The target is bacterial 6,7-dimethyl-8-ribityllumazine synthase.

Target sequence: MSLLPTRISILAAEFNKSIIDTMISEAQKTAREAGITDIRVIKVAGCYEIPLIAELELSQSDTGIVVALGYIERGETLHGEVMGNVVHQALVQLQLKHRKPVGIGIIGPGATEEQAQARKVDYAQAAVRASLKNWSLLQGSQKKS

Starting minibinder: SLEEFLEMFENFLEEYERRLAAVDGEDASDDFNGKEYSREDYQYAVSKIKSIIELIREAIAAQ

Computed backbone of the complex, before any changes:
């Protein structure tokens, strides 16, 4: 009977070190407060790199939850918007494919740095908390399937 | 499996190549998310998706 996942793997895109380091710290704190002792942090170059590493982590039996952290800033083009679309779709599909929660704490696309500074703590905490709630829901569902 | 993950990204590639072709057909207003994406936005996405597909294929070959 597993009320909590064995491991949470936090995948963090390394754009804007100040914001991302805060998000990592808050996600670790939130997971630890929920009773998780096996917490991995994996830093990747950017948000496009999150889905492959998430797939590899979710394929490990001990990994119960992936939490994706990132910041897609507002730029002069819509490159960030397209990246956000691809990455979010991939992460949702991975959650369905593996039947394991993927908590999404990606700020933006289209967010200014001021907006990201204001949101960084809440997004990280919410991603962890939502994934833990989904874990609990999925435990009941997986027994039936 | 990595093979199922590859298929997911191959589907993304197919979709974004279709969108790129639609923009090249002189319909500059591709508003499927309430946004008007340029040819360059779609070219960038296609390039990144192809790079990810290559990484997935390398991971499969290393199994």
């Amino acid at each position: 009977m597993s009320l909590l996942p064995t491991r949470i793997s936090i995948l963090a895109a390394e754009f804007n070190k100040s914001i991302i380091d805060t998000m990592i710290s808050e996600a670790q704190k939130t997971a630890r407060e929920a009773g998780i002792t096996d917490i991995r942090v994996i830093k990747v170059a950017g948000c496009y790199e999150i889905p492959l590493i998430a797939e590899l982590e979710l394929s490990q039996s001990d990994t119960g939850i992936v939490v994706a952290l990132g910041y897609i800033e507002r730029g002069e083009t819509l490159h960030g918007e397209v990246m956000g679309n691809v990455v979010h779709q991939a992460l949702v599909q991975l959650q369905l494919k593996h039947r394991k929660p993927v908590g999404i704490g990606i700020i933006g696309p289209g967010a200014t740095e001021e907006q990201a500074q204001a949101r960084k703590v809440d997004y990280a905490q919410a991603a962890v908390r939502a994934s833990l709630k989904n874990w609990s829901l999925l435990q009941g569902s997986q027994k039936k399937s | 499996s990595l093979e199922e993950f590859l298929e997911m990204f191959e589907n993304f590639l197919e979709e974004y190549e279709r969108r790129l072709a639609a923009v090249d057909g002189e319909d500059a207003s591709d508003d499927f998310n309430g946004k008007e994406y340029s040819r360059e936005d779609y070219q960038y996405a296609v390039s990144k998706i192809k790079s990810i597909i290559e990484l997935i294929r390398e991971a499969i070959a290393a199994q």

All structures and outcomes here are computed predictions, with nothing measured experimentally.

Problem: N33S+I49Y changes a loop residue and a second-helix residue of the binder. The starting design has no reliable placement on the target, so its contacts are unknown. What happens to predicted affinity?

Solution: It falls, and the starting design remains the current lead. With a smaller polar group in the loop and an aromatic ring on the helix, placement is still uncertain, so no contacts explain the loss.

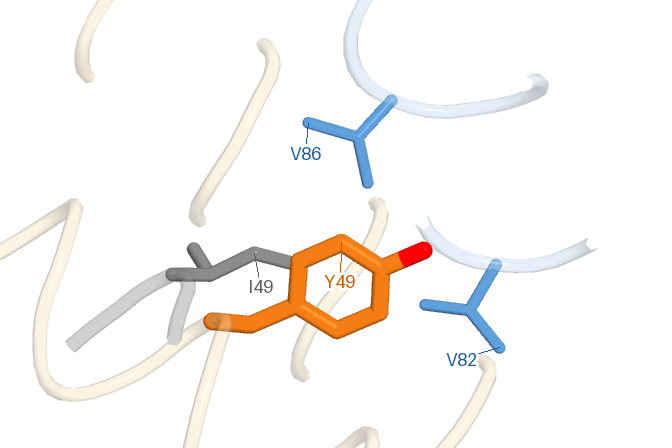
Binder swap I49Y is shown with the old side chain in gray, the new one in orange, and target V82 and V86 in blue. These views use one predicted model apiece and draw its polar contacts as dashes; some don't hold up in repeat predictions, and the text doesn't count them.

Problem: Y37M+K48I puts nonpolar side chains on the binder's second strand and second helix, where the old residues have no known partners. How does it fare?

Solution: Predicted affinity is about level, and the swaps are dropped. M37 rests against target V82, and I48 against target M83 and V86. These hydrophobic pairings look suitable but bring no clear advantage.

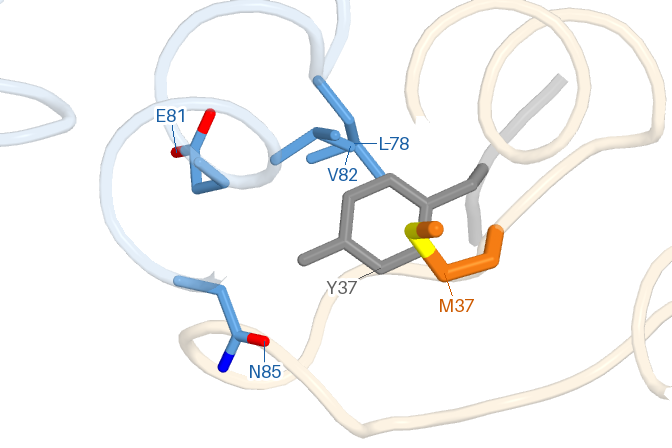
Binder swap Y37M is shown with target L78, E81, V82 and N85.

Problem: On the binder's first helix, where contacts are also undefined, F5W+M8Q enlarges a ring and trades methionine for a polar amide. What is the effect?

Solution: The calculation disfavors the pair. The variant finds no dependable position on the target, which leaves the cause open.

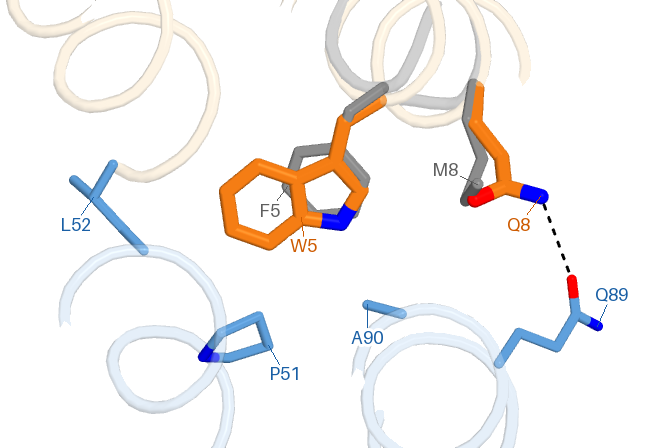
Binder swaps F5W+M8Q appear with target P51, L52, Q89 and A90, with the old binder laid onto the new pose.

Problem: E4Q+F5Y removes a charge from the same helix and adds a hydroxyl to its ring at position 5. Neither old residue has an established contact. Which way does the prediction move?

Solution: Predicted affinity falls below that of the starting design. Neither Q4 nor Y5 can be located reliably against the target, so the structure offers no reason.

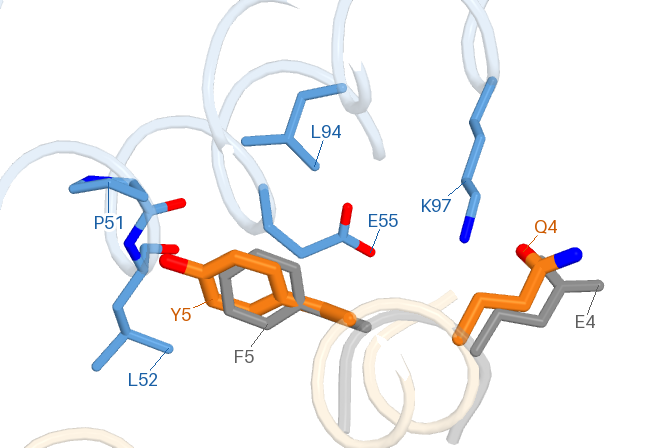
Binder swaps E4Q+F5Y are drawn with target P51, L52, E55, L94 and K97.

Problem: L2R+F5E gives charges to two hydrophobic first-helix positions whose partners are unknown. How does this compare with the current lead?

Solution: It is disfavored by the calculation, and its placement stays unresolved. Charges are generally costly to bury, though no contacts confirm that explanation here.

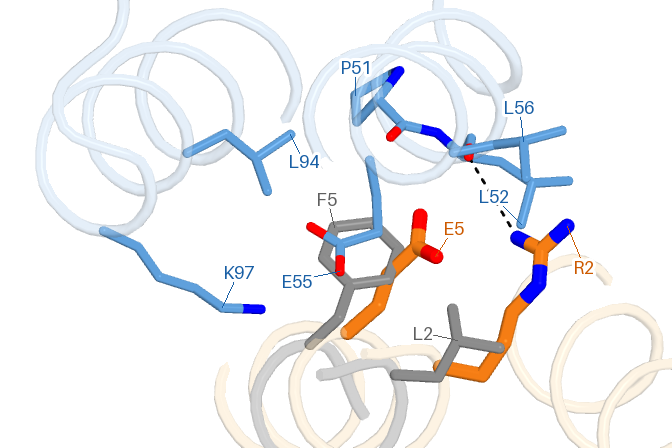
Binder swaps L2R+F5E appear with target P51, L52, E55, L56, L94 and K97.

Problem: M8P+E40A puts proline in the binder's first helix and alanine in its second, again at positions without assigned contacts. What follows?

Solution: Predicted affinity falls, and no trustworthy binding arrangement emerges. Proline lacks the backbone NH that helices use for hydrogen bonding and may distort this one, but its effect cannot be separated from that of E40A.

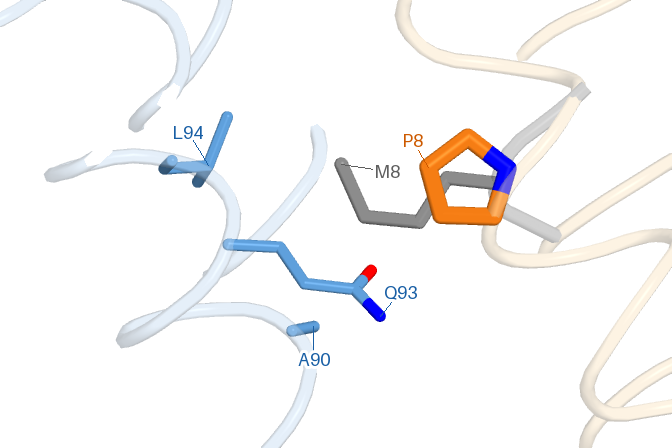
Binder swap M8P is shown with target A90, Q93 and L94.

Problem: F5L+N33M replaces the first-helix ring with leucine and the loop amide with methionine. Neither old residue has a defined partner. What does the calculation make of this?

Solution: Predicted affinity rises sharply, and the variant becomes the current lead. The binder now has a clear position, with L5 nestled among target P51, L52, E55 and L94, while M33 makes no lasting contact. Leucine probably fits this largely hydrophobic patch better than a ring or a charge, although the two swaps are not tested separately.

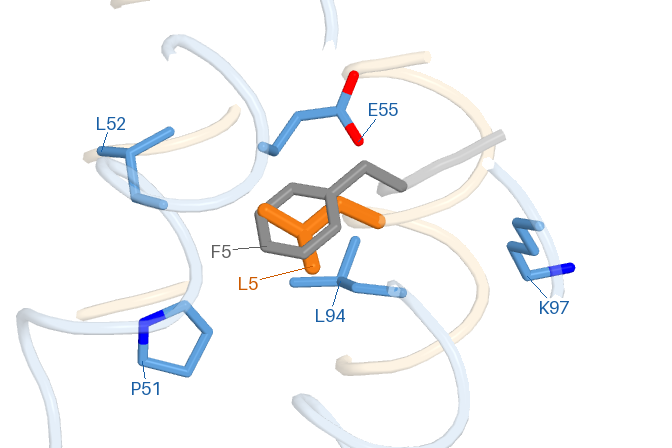
Binder swap F5L is drawn with target P51, L52, E55, L94 and K97.

Problem: In the current lead, binder M8 touches target A90, Q93 and K97, and binder Y37 lies against target L78, E81 and V82. What does M8L+Y37I do?

Solution: The calculation favors it, and both swaps are carried forward. L8 keeps target A90 and Q93, while I37 keeps only L78. Binder Y16 gains a hydrogen bond to target N85, and binder F32 meets V82 and N85. Meanwhile, binder L5 and F12 lose target L94 and A90, respectively. The benefit may come from this resettling of the interface, since the swapped residues gain no partners.

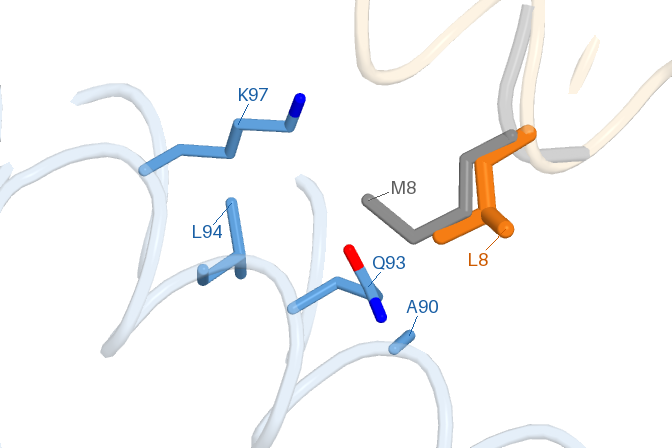
Binder swap M8L appears with target A90, Q93, L94 and K97.

Problem: On the binder's second helix, D41 hydrogen bonds to the backbone of target L78 and touches L78 and H79, while binder A45 meets target V82. How does D41S+A45K fare?

Solution: Predicted affinity falls steeply, and the binder can no longer be placed with confidence. Serine may be too short to keep the backbone bond, and lysine brings a long, charged chain beside a hydrophobic valine. Either could be responsible.

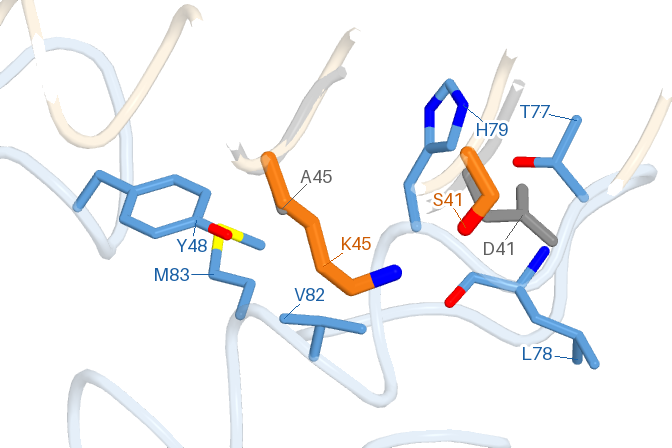
Binder swaps D41S+A45K are laid onto the earlier design's pose, with target Y48, T77, L78, H79, V82 and M83.

Problem: Binder I37 touches target L78, binder S38 sits in a loop without a steady partner, and binder A45 touches target V82. What comes of I37F+S38N+A45I?

Solution: Predicted affinity hardly moves, so the current lead stays. F37 reaches target L78 and V82, I45 keeps V82, and N38 remains unengaged. Binder E4 gains a salt bridge to target K97, and binder M33 and K35 meet target E81 and L78, respectively. Losses may cancel these gains: binder L5 leaves target E55, and binder Y16 gives up target V86 and its hydrogen bond to N85.

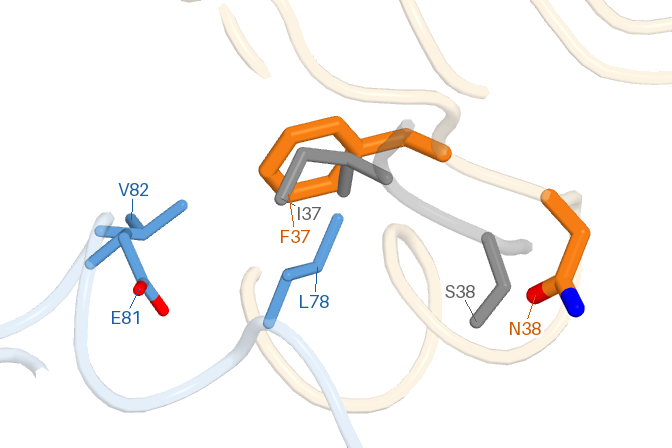
Binder swaps I37F+S38N are shown with target L78, E81 and V82.

Problem: S29T+I37F+E58D combines the same strand swap with conservative changes in a loop and the second helix. Of the old residues, only I37 has a steady contact, with target L78. What is the result?

Solution: Predicted affinity rises, making this the current lead. F37 spreads over target L78, E81 and V82, while T29 and D58 have no regular partners. Binder M33 and K35 again meet target E81 and L78, and binder E40 hydrogen bonds to target H79. Binder F32 eases away from target V82 and N85, and binder D41 from H79. The ring's wider coverage plausibly helps, but I37F also appears in a neutral variant, so the accompanying swaps seem to matter.

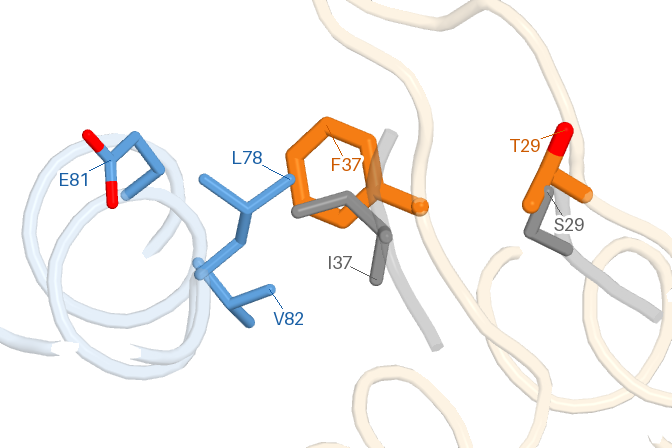
Binder swaps S29T+I37F are drawn with target L78, E81 and V82.

Problem: Binder F9, on the first helix, sits against target P51, V86 and A90, while binder F32, on the first strand, just brushes target N85. What does F9A+F32W do?

Solution: It is strongly disfavored by the calculation, and the binder's position becomes uncertain. Alanine probably leaves a gap where the F9 ring spans two target helices, though the bulkier W32 may also interfere.

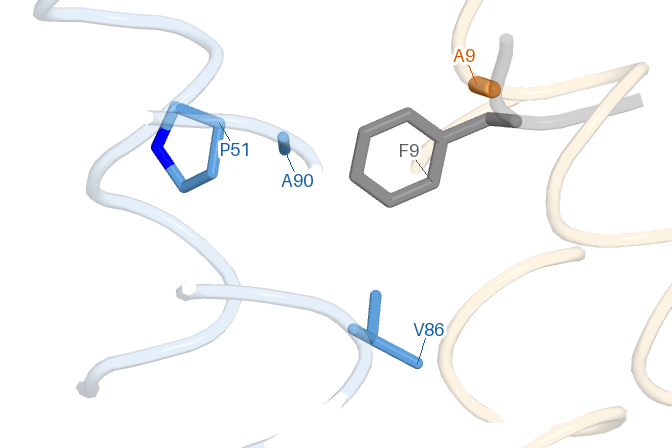
Binder swap F9A is shown with target P51, V86 and A90.

Problem: Binder E40 hydrogen bonds to target H79, and binder A45 rests on target V82. What happens when E40R+A45G reverses the charge of one and removes the methyl group of the other?

Solution: The calculation has no clear preference, and the swaps are not kept. R40 has no stable contact, G45 only grazes target Y48 and V82, and binder K35 gains a salt bridge to target E81. That bridge may compensate, or the lost contacts may contribute little.

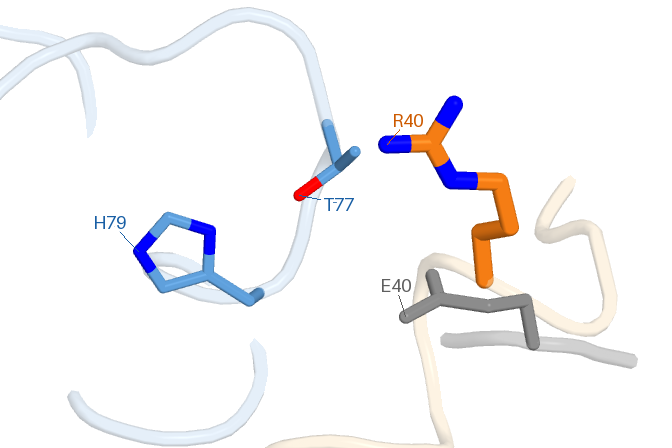
Binder swap E40R appears with target T77 and H79.

Problem: At the binder's N-terminus, the backbone of S1 hydrogen bonds to target E55, and binder loop residue M33 touches target E81 and N85. How does S1W+M33L compare?

Solution: Predicted affinity falls a long way. W1 leans on target K97 and lacks the bond to E55, while L33 keeps only N85. Binder E4 gains a salt bridge to target K97, apparently too little to compensate. The large ring may pull the terminus out of position, and leucine may lack methionine's reach toward E81.

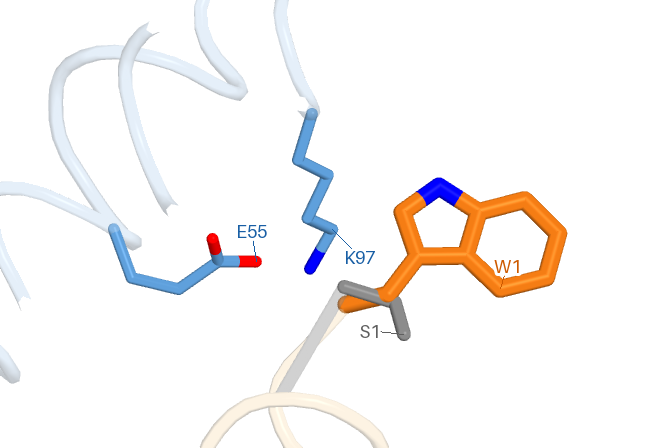
Binder swap S1W is drawn with target E55 and K97.

Problem: Binder L5 contacts target P51, L52, E55 and L94, and binder F37 covers target L78, E81 and V82. L5F+F37W enlarges both. What is the effect?

Solution: The calculation heavily disfavors it. F5 keeps the same four partners, but W37 loses target E81. The hydrogen bonds from binder S1 to target E55 and binder E40 to target H79 disappear, and binder Y16 leaves target V82. In exchange, binder K35 forms a salt bridge to target E81, and binder Y44 and I49 meet target V82 and V86, respectively. The extra bulk probably shifts the binder into a poorer fit.

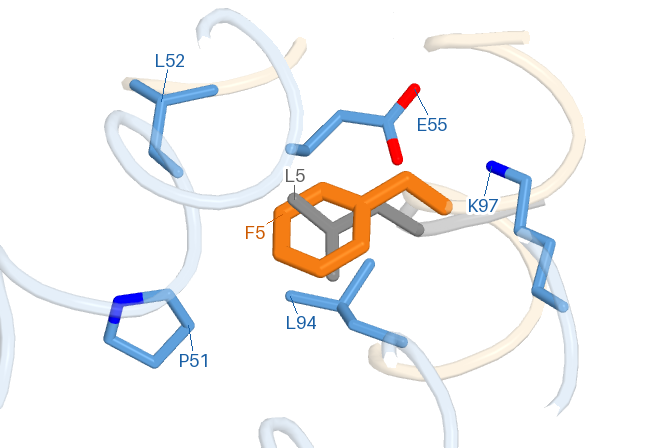
Binder swap L5F appears with target P51, L52, E55, L94 and K97.

Problem: L5I+A45E alters the branching of the binder leucine among target P51, L52, E55 and L94, and puts an acid in place of the alanine on target V82. Which way does it go?

Solution: Predicted affinity falls sharply. I5 retains only target L94, although binder I56 picks up target L52. E45 hydrogen bonds to target Y48 and H79 and touches H79 and V82, but binder E40 and D41 lose their hydrogen bonds, and binder F37 leaves target E81. Isoleucine, branching nearer the backbone, seems to fill the patch poorly, and the new glutamate may displace its neighbors.

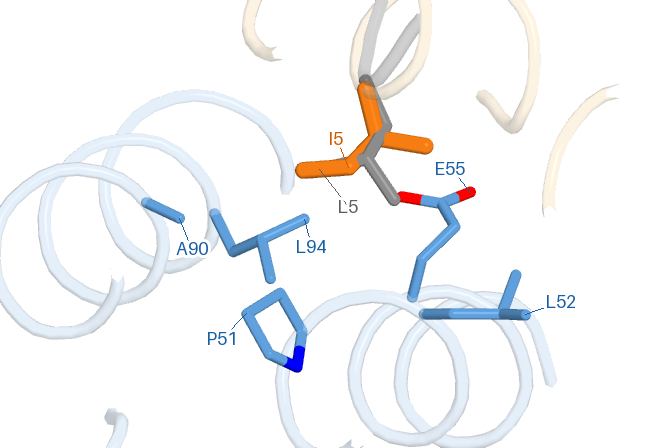
Binder swap L5I is shown with target P51, L52, E55, A90 and L94.

Problem: On the binder's first helix, L8 meets target A90 and Q93, and F12 meets target V86 and Q89. Binder A45 touches target V82. What follows from L8Q+F12Y+A45M?

Solution: This variant is strongly disfavored by the calculation and has no reliable placement. Q8 and Y12 add polar groups to a hydrophobic helix face, and M45 may be too long for its space. Any of the three could contribute.

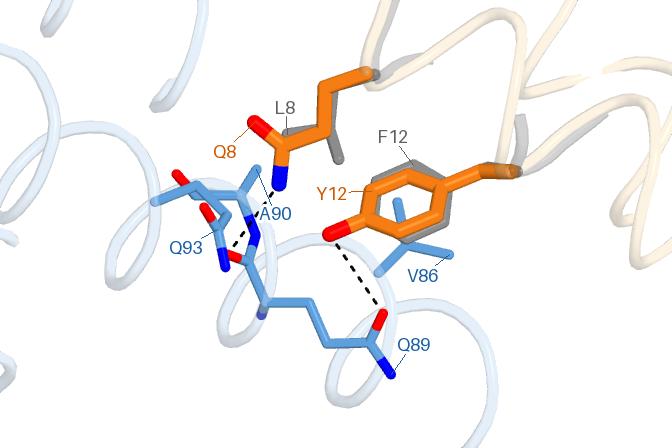
Binder swaps L8Q+F12Y are drawn with target V86, Q89, A90 and Q93.

The best design overall is F5L+M8L+S29T+N33M+Y37F+E58D, with a confidently modelled interface and predicted affinity far above that of the starting design.

Final minibinder: SLEELLELFENFLEEYERRLAAVDGEDATDDFMGKEFSREDYQYAVSKIKSIIELIRDAIAAQ

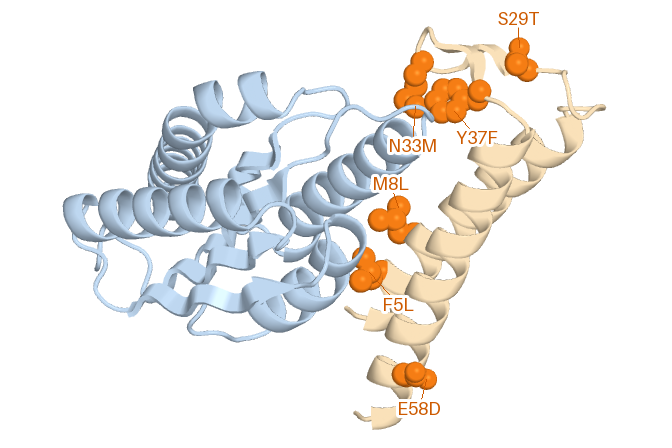
The whole final complex is shown with the target in pale blue, the binder in pale orange, and the side chains that differ from the start as orange spheres.

Against this target, the predictions favor a hydrophobic face on the binder's first helix. The clearest preference is for leucine at position 5, among target P51, L52, E55 and L94. Around it, binder L2 meets target E55 and L56, and binder L8, F9 and F12 cover the target helix from V86 to Q93. Hydrogen bonds flank this face, from the binder's S1 backbone to target E55 and from binder Y16 to target N85.

At the other end of the site, the favored design lays F37 over target L78, E81 and V82, with the flexible chains of binder M33 and K35 alongside. Binder D41 bonds to the backbone of target L78, and binder E40 to target H79, though that second bond appears replaceable. Binder Y44 also meets H79, and binder K48 and I52 rest on target Y48. Alanine suffices at binder position 45, where glycine and isoleucine appear in neutral variants.

The predictions disfavor variants with a ring, a charge or isoleucine at binder position 5, glutamine or proline at 8, alanine at 9, tyrosine at 12, tryptophan at 1 or 37, serine at 41, or lysine, glutamate or methionine at 45. Each of these comes with other swaps, so individual blame is uncertain, but together they suggest keeping a snug nonpolar fit and avoiding bulk or polarity that disturbs it.